# A two-helix minibinder against a hemerythrin-like domain protein

The target is a hemerythrin-like domain-containing protein from Myxococcota, and the sequence used may be only one domain of it. Hemerythrin-like domains are typically helical bundles, and many bind iron. Every structure and binding outcome described here was computed, not measured in a laboratory.

Target sequence: MEPTPQIPREDWAAHPNFPAQTLLLGSHENFRILARQVLDLASAHPERAERLFRRWMFAMGSHERYEESKLYPYLSRRWGVSMAPLEAGHEALAERKRAVLDAFERSHEQDRLDRALRDFGDTLRAHLDLEERTVIPLLLELSPDEFADYYALPIRTLLERMSASRSLS

Starting binder, 74 residues: KYTVKELSKELQEAYRMNFYAQVILALLEDDDDDEELKKKAKKMYKKSVKKIKKLTKLNKKLRKEQKEEEKKDD

In silico complex, binder last:
Amino acid sequence: MEPTPQIPREDWAAHPNFPAQTLLLGSHENFRILARQVLDLASAHPERAERLFRRWMFAMGSHERYEESKLYPYLSRRWGVSMAPLEAGHEALAERKRAVLDAFERSHEQDRLDRALRDFGDTLRAHLDLEERTVIPLLLELSPDEFADYYALPIRTLLERMSASRSLS
Amino acid sequence: KYTVKELSKELQEAYRMNFYAQVILALLEDDDDDEELKKKAKKMYKKSVKKIKKLTKLNKKLRKEQKEEEKKDD
């Protein structure tokens, strides 16, 4: 898939459809922060790093399942574009997650853990960048009525749940 | 009172505050020594949740007003 952005990224914030997209972008920011924090924590506190990683991997899985079952089919049907590159990104992430979990089980090999976490972070950032460049422009081009139909999908509830700490609900 | 651009920026900042608080609390979950930092992070989290809810309601109101103005011009 080759997204063709029609609104430059610097103009997104002024578009009337954009305020609602800050939830998606906020979820992505959380994942980027998490990946960095787990990597930074791994050398001094590997058990804490693993607990944090596993906690956030559950939230990421829910996010990805929503995208593949609801968001991507909607956008593909509405615009006639393939979401295969984004789905491939989810498969690449699944592989990186398994490598990180395996490295945590062998935690006495710090260089292996660091490499797995860096590979995960690189894969994550590449996927999130591609998703943002692909999805946001398509949502901004929806008419008001189409945007209302999109907003009726249960994406808001799912994303808000993933953004809020489960321990603070 | 908010322009769309201002609303976008305020929502982005509220989500940033929310996520920083979530990360801090997750890192401190098993730490009994930093109760003051935990308290600050919980306050930040709650403040951000309230702000997100308020700004989200404002966004719905602004979109409704914009849709009504477009009907008048048709």

The site on the target was mostly helical. One stretch ran from A13 to Q37, with H15 and P16 in a loop; a second, R48 to R55, offered the arginines R48, R51 and R55; a third, P144 to Y151, added D145, F147 and A148. The binder laid two helices across it. Helix 1 carried V4, L11, Y15 and F19 against the first stretch, with E29 and D30 near the arginines. Helix 2 brought N59, R63, Q66 and K67 towards P16, P19 and the third stretch.

## V4->P, R63->M and Q66->L

Relative to the working design, here the starting binder, V4->P with R63->M and Q66->L was predicted to make a much poorer binder of the target, so the mutant was dropped. Binder V4 had packed against A14, H15, P16 and P19; R63 had hydrogen-bonded to N17 and the backbone of P16; Q66 had rested on P16. The mutant had no reliable modelled placement, so its new contacts are unknown. Proline fits poorly within a helix, which may have contributed, but the three substitutions cannot be separated.

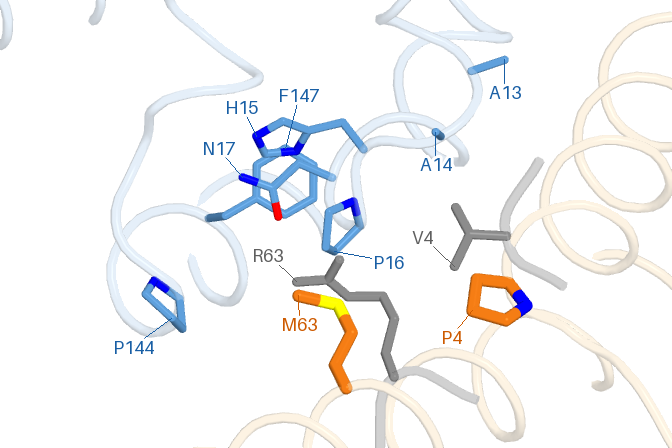
V4->P and R63->M in the binder, near target residues A13, A14, H15, P16, N17, P144 and F147; old side chains are gray, new ones orange and target residues blue. The close-ups each come from a single predicted structure, whose polar contacts are dashed; the text follows the consensus of the predictions, so the two can differ.

## F19->P

After F19->P, the binder was predicted to show a large loss in affinity, and the working design stood. F19, midway along helix 1, had packed its ring on target residues G26, S27 and N30. No dependable pose came with the proline. It probably cost the binder twice, removing an aromatic ring and disturbing the helix that carried it.

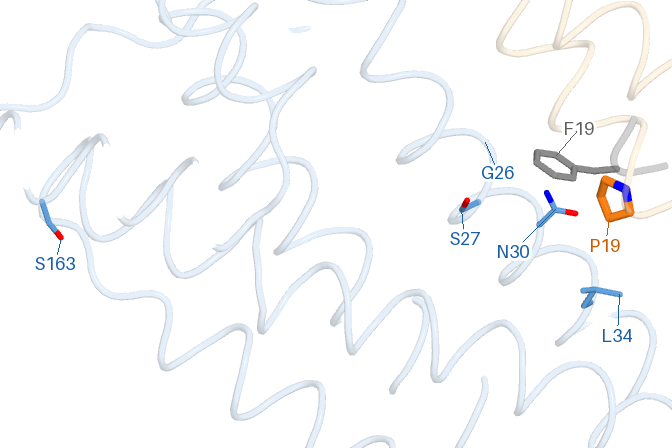
F19->P in the binder, with target residues G26, S27, N30, L34 and S163.

## A26->F

For the A26->F mutant, we'd expect binding on par with the working design's, and it was not carried forward. A26, late in helix 1, had only grazed target residues L52, R55 and W56. The phenylalanine packed on R51, L52 and R55, but the salt bridge between binder E29 and target R55 disappeared. The added aromatic surface may have been offset by that lost charge pairing.

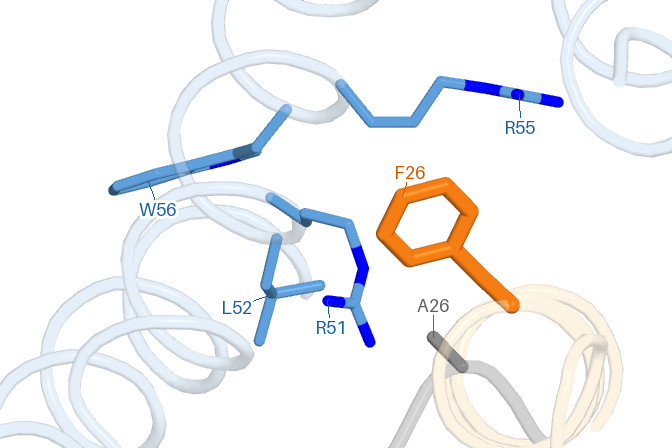
A26->F in the binder, with target residues R51, L52, R55 and W56.

## K5->A

Think of K5->A as a neutral edit for predicted binding; the working design stayed as it was. K5, near the start of helix 1, had lain against target residues A13 and A14, and the alanine kept only A14. The lysine made no salt bridge here, so shortening it probably gave up little.

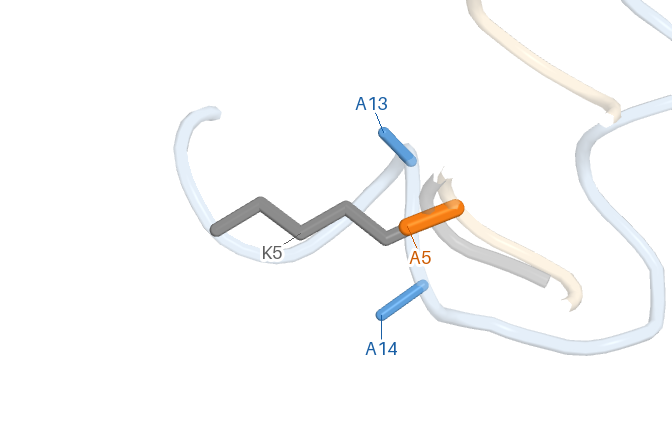
K5->A in the binder, with target residues A13 and A14.

## L11->I

Relative to the working design, L11->I was predicted to make a much poorer binder, and it was set aside. L11, on helix 1, had packed on target residues P19 and T22. The mutant lacked a trustworthy pose, so the contacts don't explain the drop. Isoleucine is as greasy as leucine and the same size, which suggests that side-chain shape mattered here.

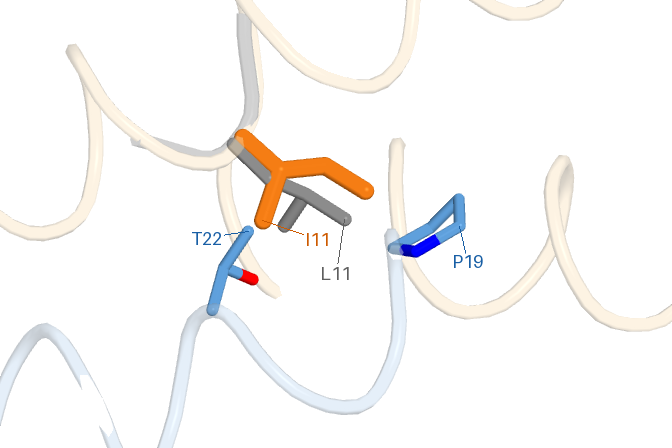
L11->I in the binder, laid onto the earlier design's pose, with target residues P19 and T22.

## Q66->Y

After Q66->Y, the binder was predicted to show a gain in affinity, and the mutant became the working design. Q66, towards the end of helix 2, had touched only P16 of the target. The tyrosine packed on both P16 and P144. A larger, aromatic side chain probably suited this proline-lined patch better than glutamine did.

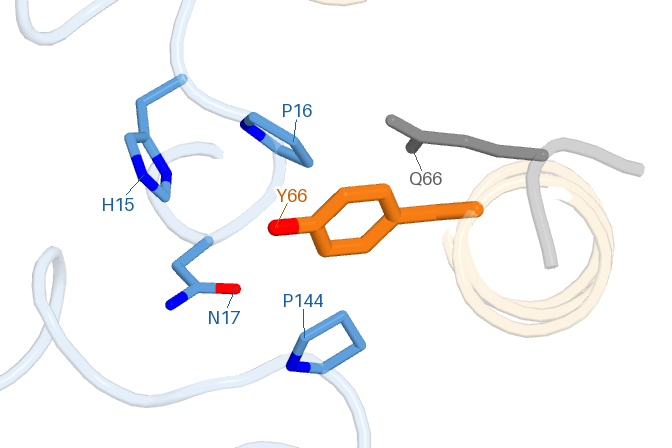
Q66->Y in the binder, with target residues H15, P16, N17 and P144.

## V23->L

For the V23->L mutant, we'd expect binding stronger than the working design's, and it was carried forward. V23, on helix 1, had packed on target residue L34; the leucine packed on L52 instead. Both are greasy contacts, so the gain likely came from the longer side chain reaching a different part of the same hydrophobic surface.

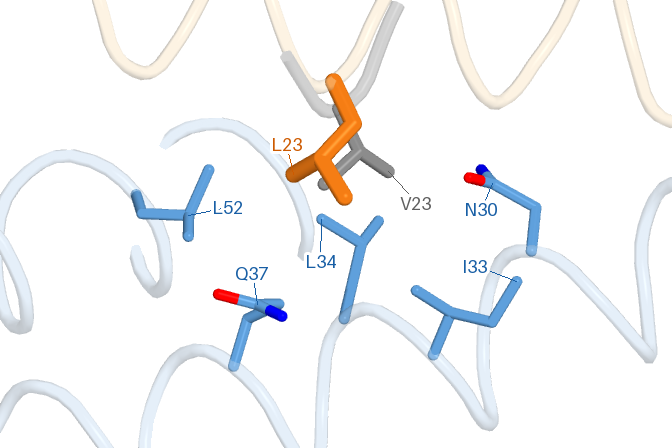
V23->L in the binder, with target residues N30, I33, L34, Q37 and L52.

## L11->V, F19->M and D30->V

Think of L11->V, F19->M and D30->V together as a large predicted downgrade to binding; the working design was kept. L11 had packed on target residues P19 and T22, F19 on G26, S27 and N30, and D30, in the loop between the helices, had formed a salt bridge with R51. No reliable pose emerged for the mutant. Valine cannot pair with an arginine's charge, so losing D30 may have hurt, but the trio doesn't show which change mattered most.

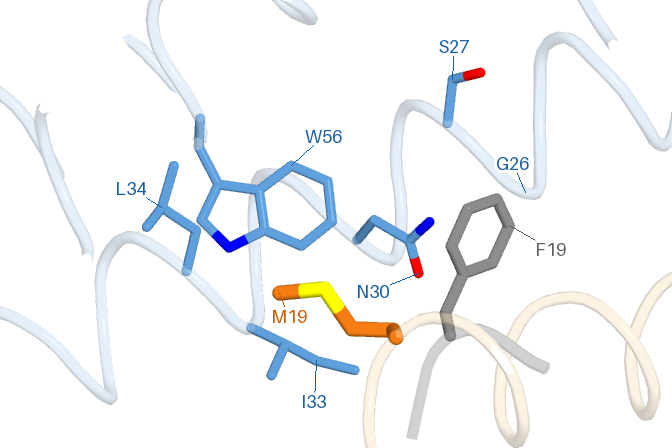
F19->M in the binder, with target residues G26, S27, N30, I33, L34 and W56.

## Q12->W, Y66->Q and E70->F

Relative to the working design, Q12->W with Y66->Q and E70->F was predicted to make a poorer binder, and it was not kept. On helix 1, W12 spread from target residue T22 onto L25, G26 and E29. On helix 2, Q66 still touched P16 and P144, and F70 still touched P144, while binder R63 lost its hydrogen bonds to N17 and the P16 backbone. Part of the loss may reflect Y66->Q, which undid a substitution that had helped by itself, though the trio leaves this unproven.

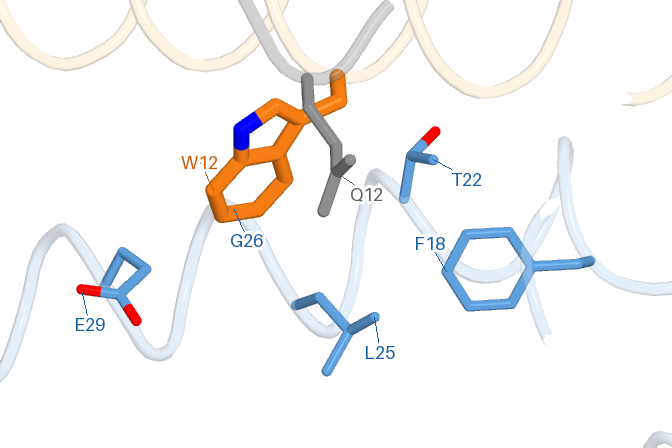
Q12->W in the binder, with target residues F18, T22, L25, G26 and E29.

## A26->H

After A26->H, the binder was predicted to show a loss in affinity, so the working design remained. The histidine made more contact than the alanine had, packing on target residues L52 and R55 and hydrogen-bonding to R55. Those contacts don't explain the loss; one possibility is that a polar ring was a poor match for the greasy surface at L52.

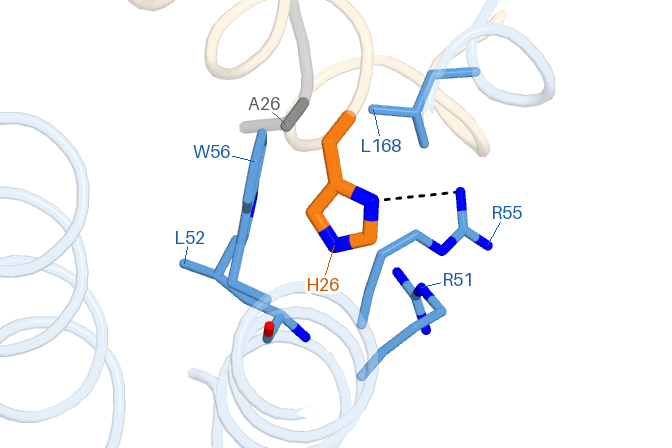
A26->H in the binder, with target residues R51, L52, R55, W56 and L168.

## A26->F, R63->V and K67->A

For the mutant combining A26->F, R63->V and K67->A, we'd expect binding stronger than the working design's, and it was carried forward. F26 packed on target residues R51, L52 and R55. On helix 2, R63 gave up hydrogen bonds to N17 and the backbones of P16 and P144, while V63 packed on F147, A148 and Y151. A67 kept its contact with P144 but lost the lysine's salt bridge with D145. Added greasy contact probably outweighed the lost polar ones, but the credit belongs to the set.

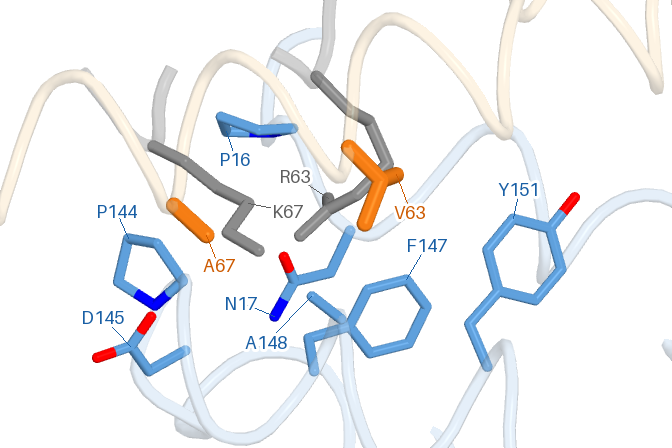
R63->V and K67->A in the binder, with target residues P16, N17, P144, D145, F147, A148 and Y151.

## Y20->E, K60->Q and V63->A

Think of Y20->E, K60->Q and V63->A together as a predicted downgrade to binding; the mutant was dropped. Y20, on helix 1, had brushed target residue I33, and the glutamate held no steady contact. On helix 2, Q60 still packed on Y151, but A63 kept only F147, losing A148 and Y151. The smaller side chain at 63 may have contributed, though the substitutions were not tested apart.

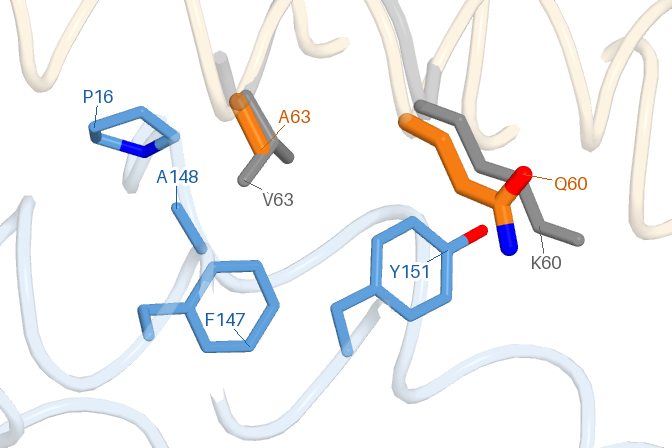
V63->A and K60->Q in the binder, with target residues P16, F147, A148 and Y151.

## F19->L, E29->M and K60->L

Relative to the working design, F19->L with E29->M and K60->L was predicted to make a much poorer binder, and it was rejected. F19 had packed on target residues N30, I33 and L34; L19 kept only N30. E29, at the end of helix 1, had formed salt bridges with R51 and R55, and M29 made no lasting contact. L60 packed on Y151 and A152. Losing both an aromatic ring and a negative charge plausibly hurt, but their shares are unknown.

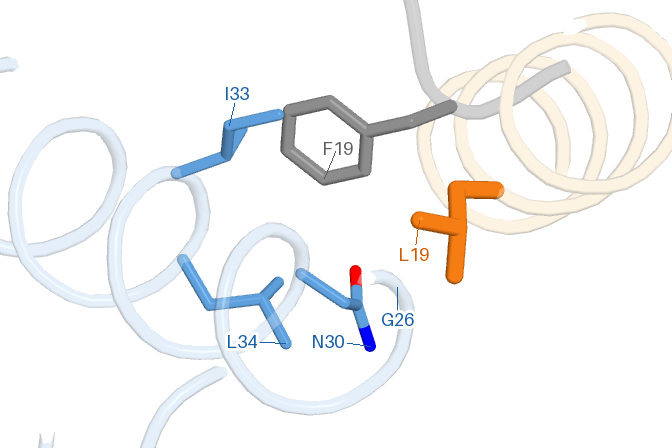
F19->L in the binder, with target residues G26, N30, I33 and L34.

## N59->S

After N59->S, the binder was predicted to show a large loss in affinity, and the working design was retained. N59, on helix 2, had packed on target residue P19 and hydrogen-bonded to Y151. The serine made only glancing contact with P19, A20 and Y151. Though also polar, it is shorter, and probably could not replace both interactions.

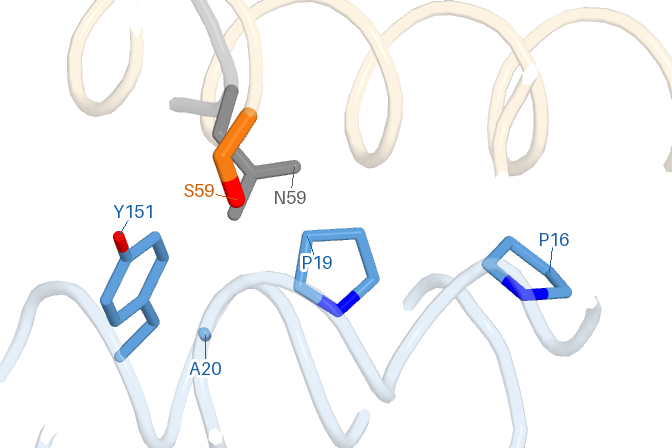
N59->S in the binder, with target residues P16, P19, A20 and Y151.

## E70->D

For the E70->D mutant, we'd expect binding on par with the working design's, so nothing changed. E70, near the end of helix 2, had packed on target residue P144, and so did the aspartate. With the same charge and the same contact, little difference would be expected.

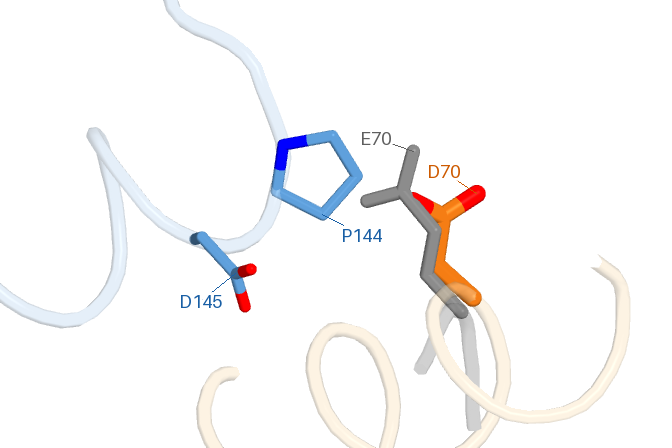
E70->D in the binder, with target residues P144 and D145.

## E70->K

Think of E70->K as a neutral edit for predicted binding; the working design again stood. The lysine also packed on target residue P144, despite its opposite charge. Contact with an uncharged proline probably depended little on the sign of the charge.

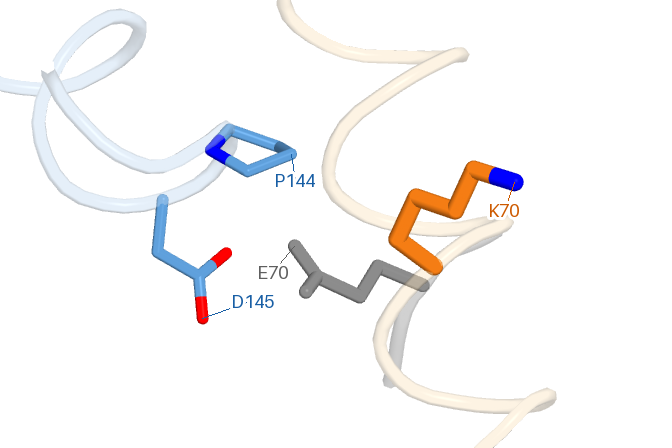
E70->K in the binder, with target residues P144 and D145.

## The final design

The best design carried Q66->Y, V23->L, A26->F, R63->V and K67->A, and was predicted to bind far better than the starting binder.

Final binder: KYTVKELSKELQEAYRMNFYAQLILFLLEDDDDDEELKKKAKKMYKKSVKKIKKLTKLNKKLVKEYAEEEKKDD

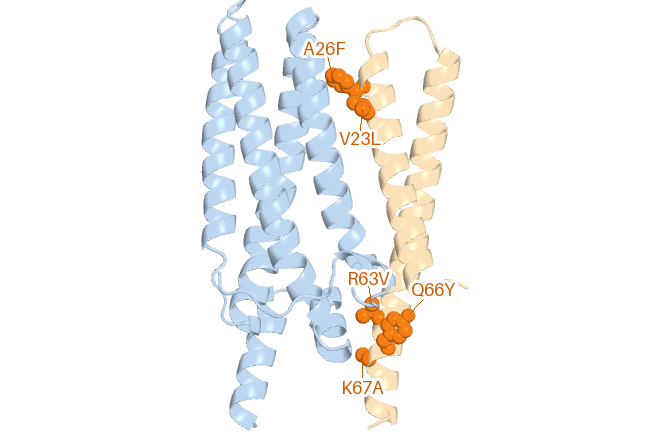
The whole final complex, with the target in pale blue, the binder in pale orange, and the side chains that differ from the start as orange spheres.

## What this target wants from a binder

The predictions favor a greasy, well-shaped face on helix 1. Leucine at 11 should stay: isoleucine alone was costly, and valine failed within a trio. Phenylalanine at 19 also looks important, since proline alone failed badly, as did the sets containing methionine or leucine. Leucine at 23 was an isolated gain over valine. At 26, phenylalanine was neutral alone but part of a successful set, whereas histidine was worse.

On helix 2, the predictions favor tyrosine at 66, against P16 and P144, and asparagine at 59, beside P19 and Y151. Valine at 63 and alanine at 67 came in with a successful set, so their separate worth is unsettled. Positions 5 and 70 look tolerant of the single changes tried.

Acidic residues at 29 and 30 suit the target's arginines R51 and R55, although their removal was only tested alongside other changes. The things to avoid are proline in the middle of helix 1, a shortened side chain at 59, and the assumption that more contacts mean stronger predicted binding: histidine at 26 gained contacts and still fell behind.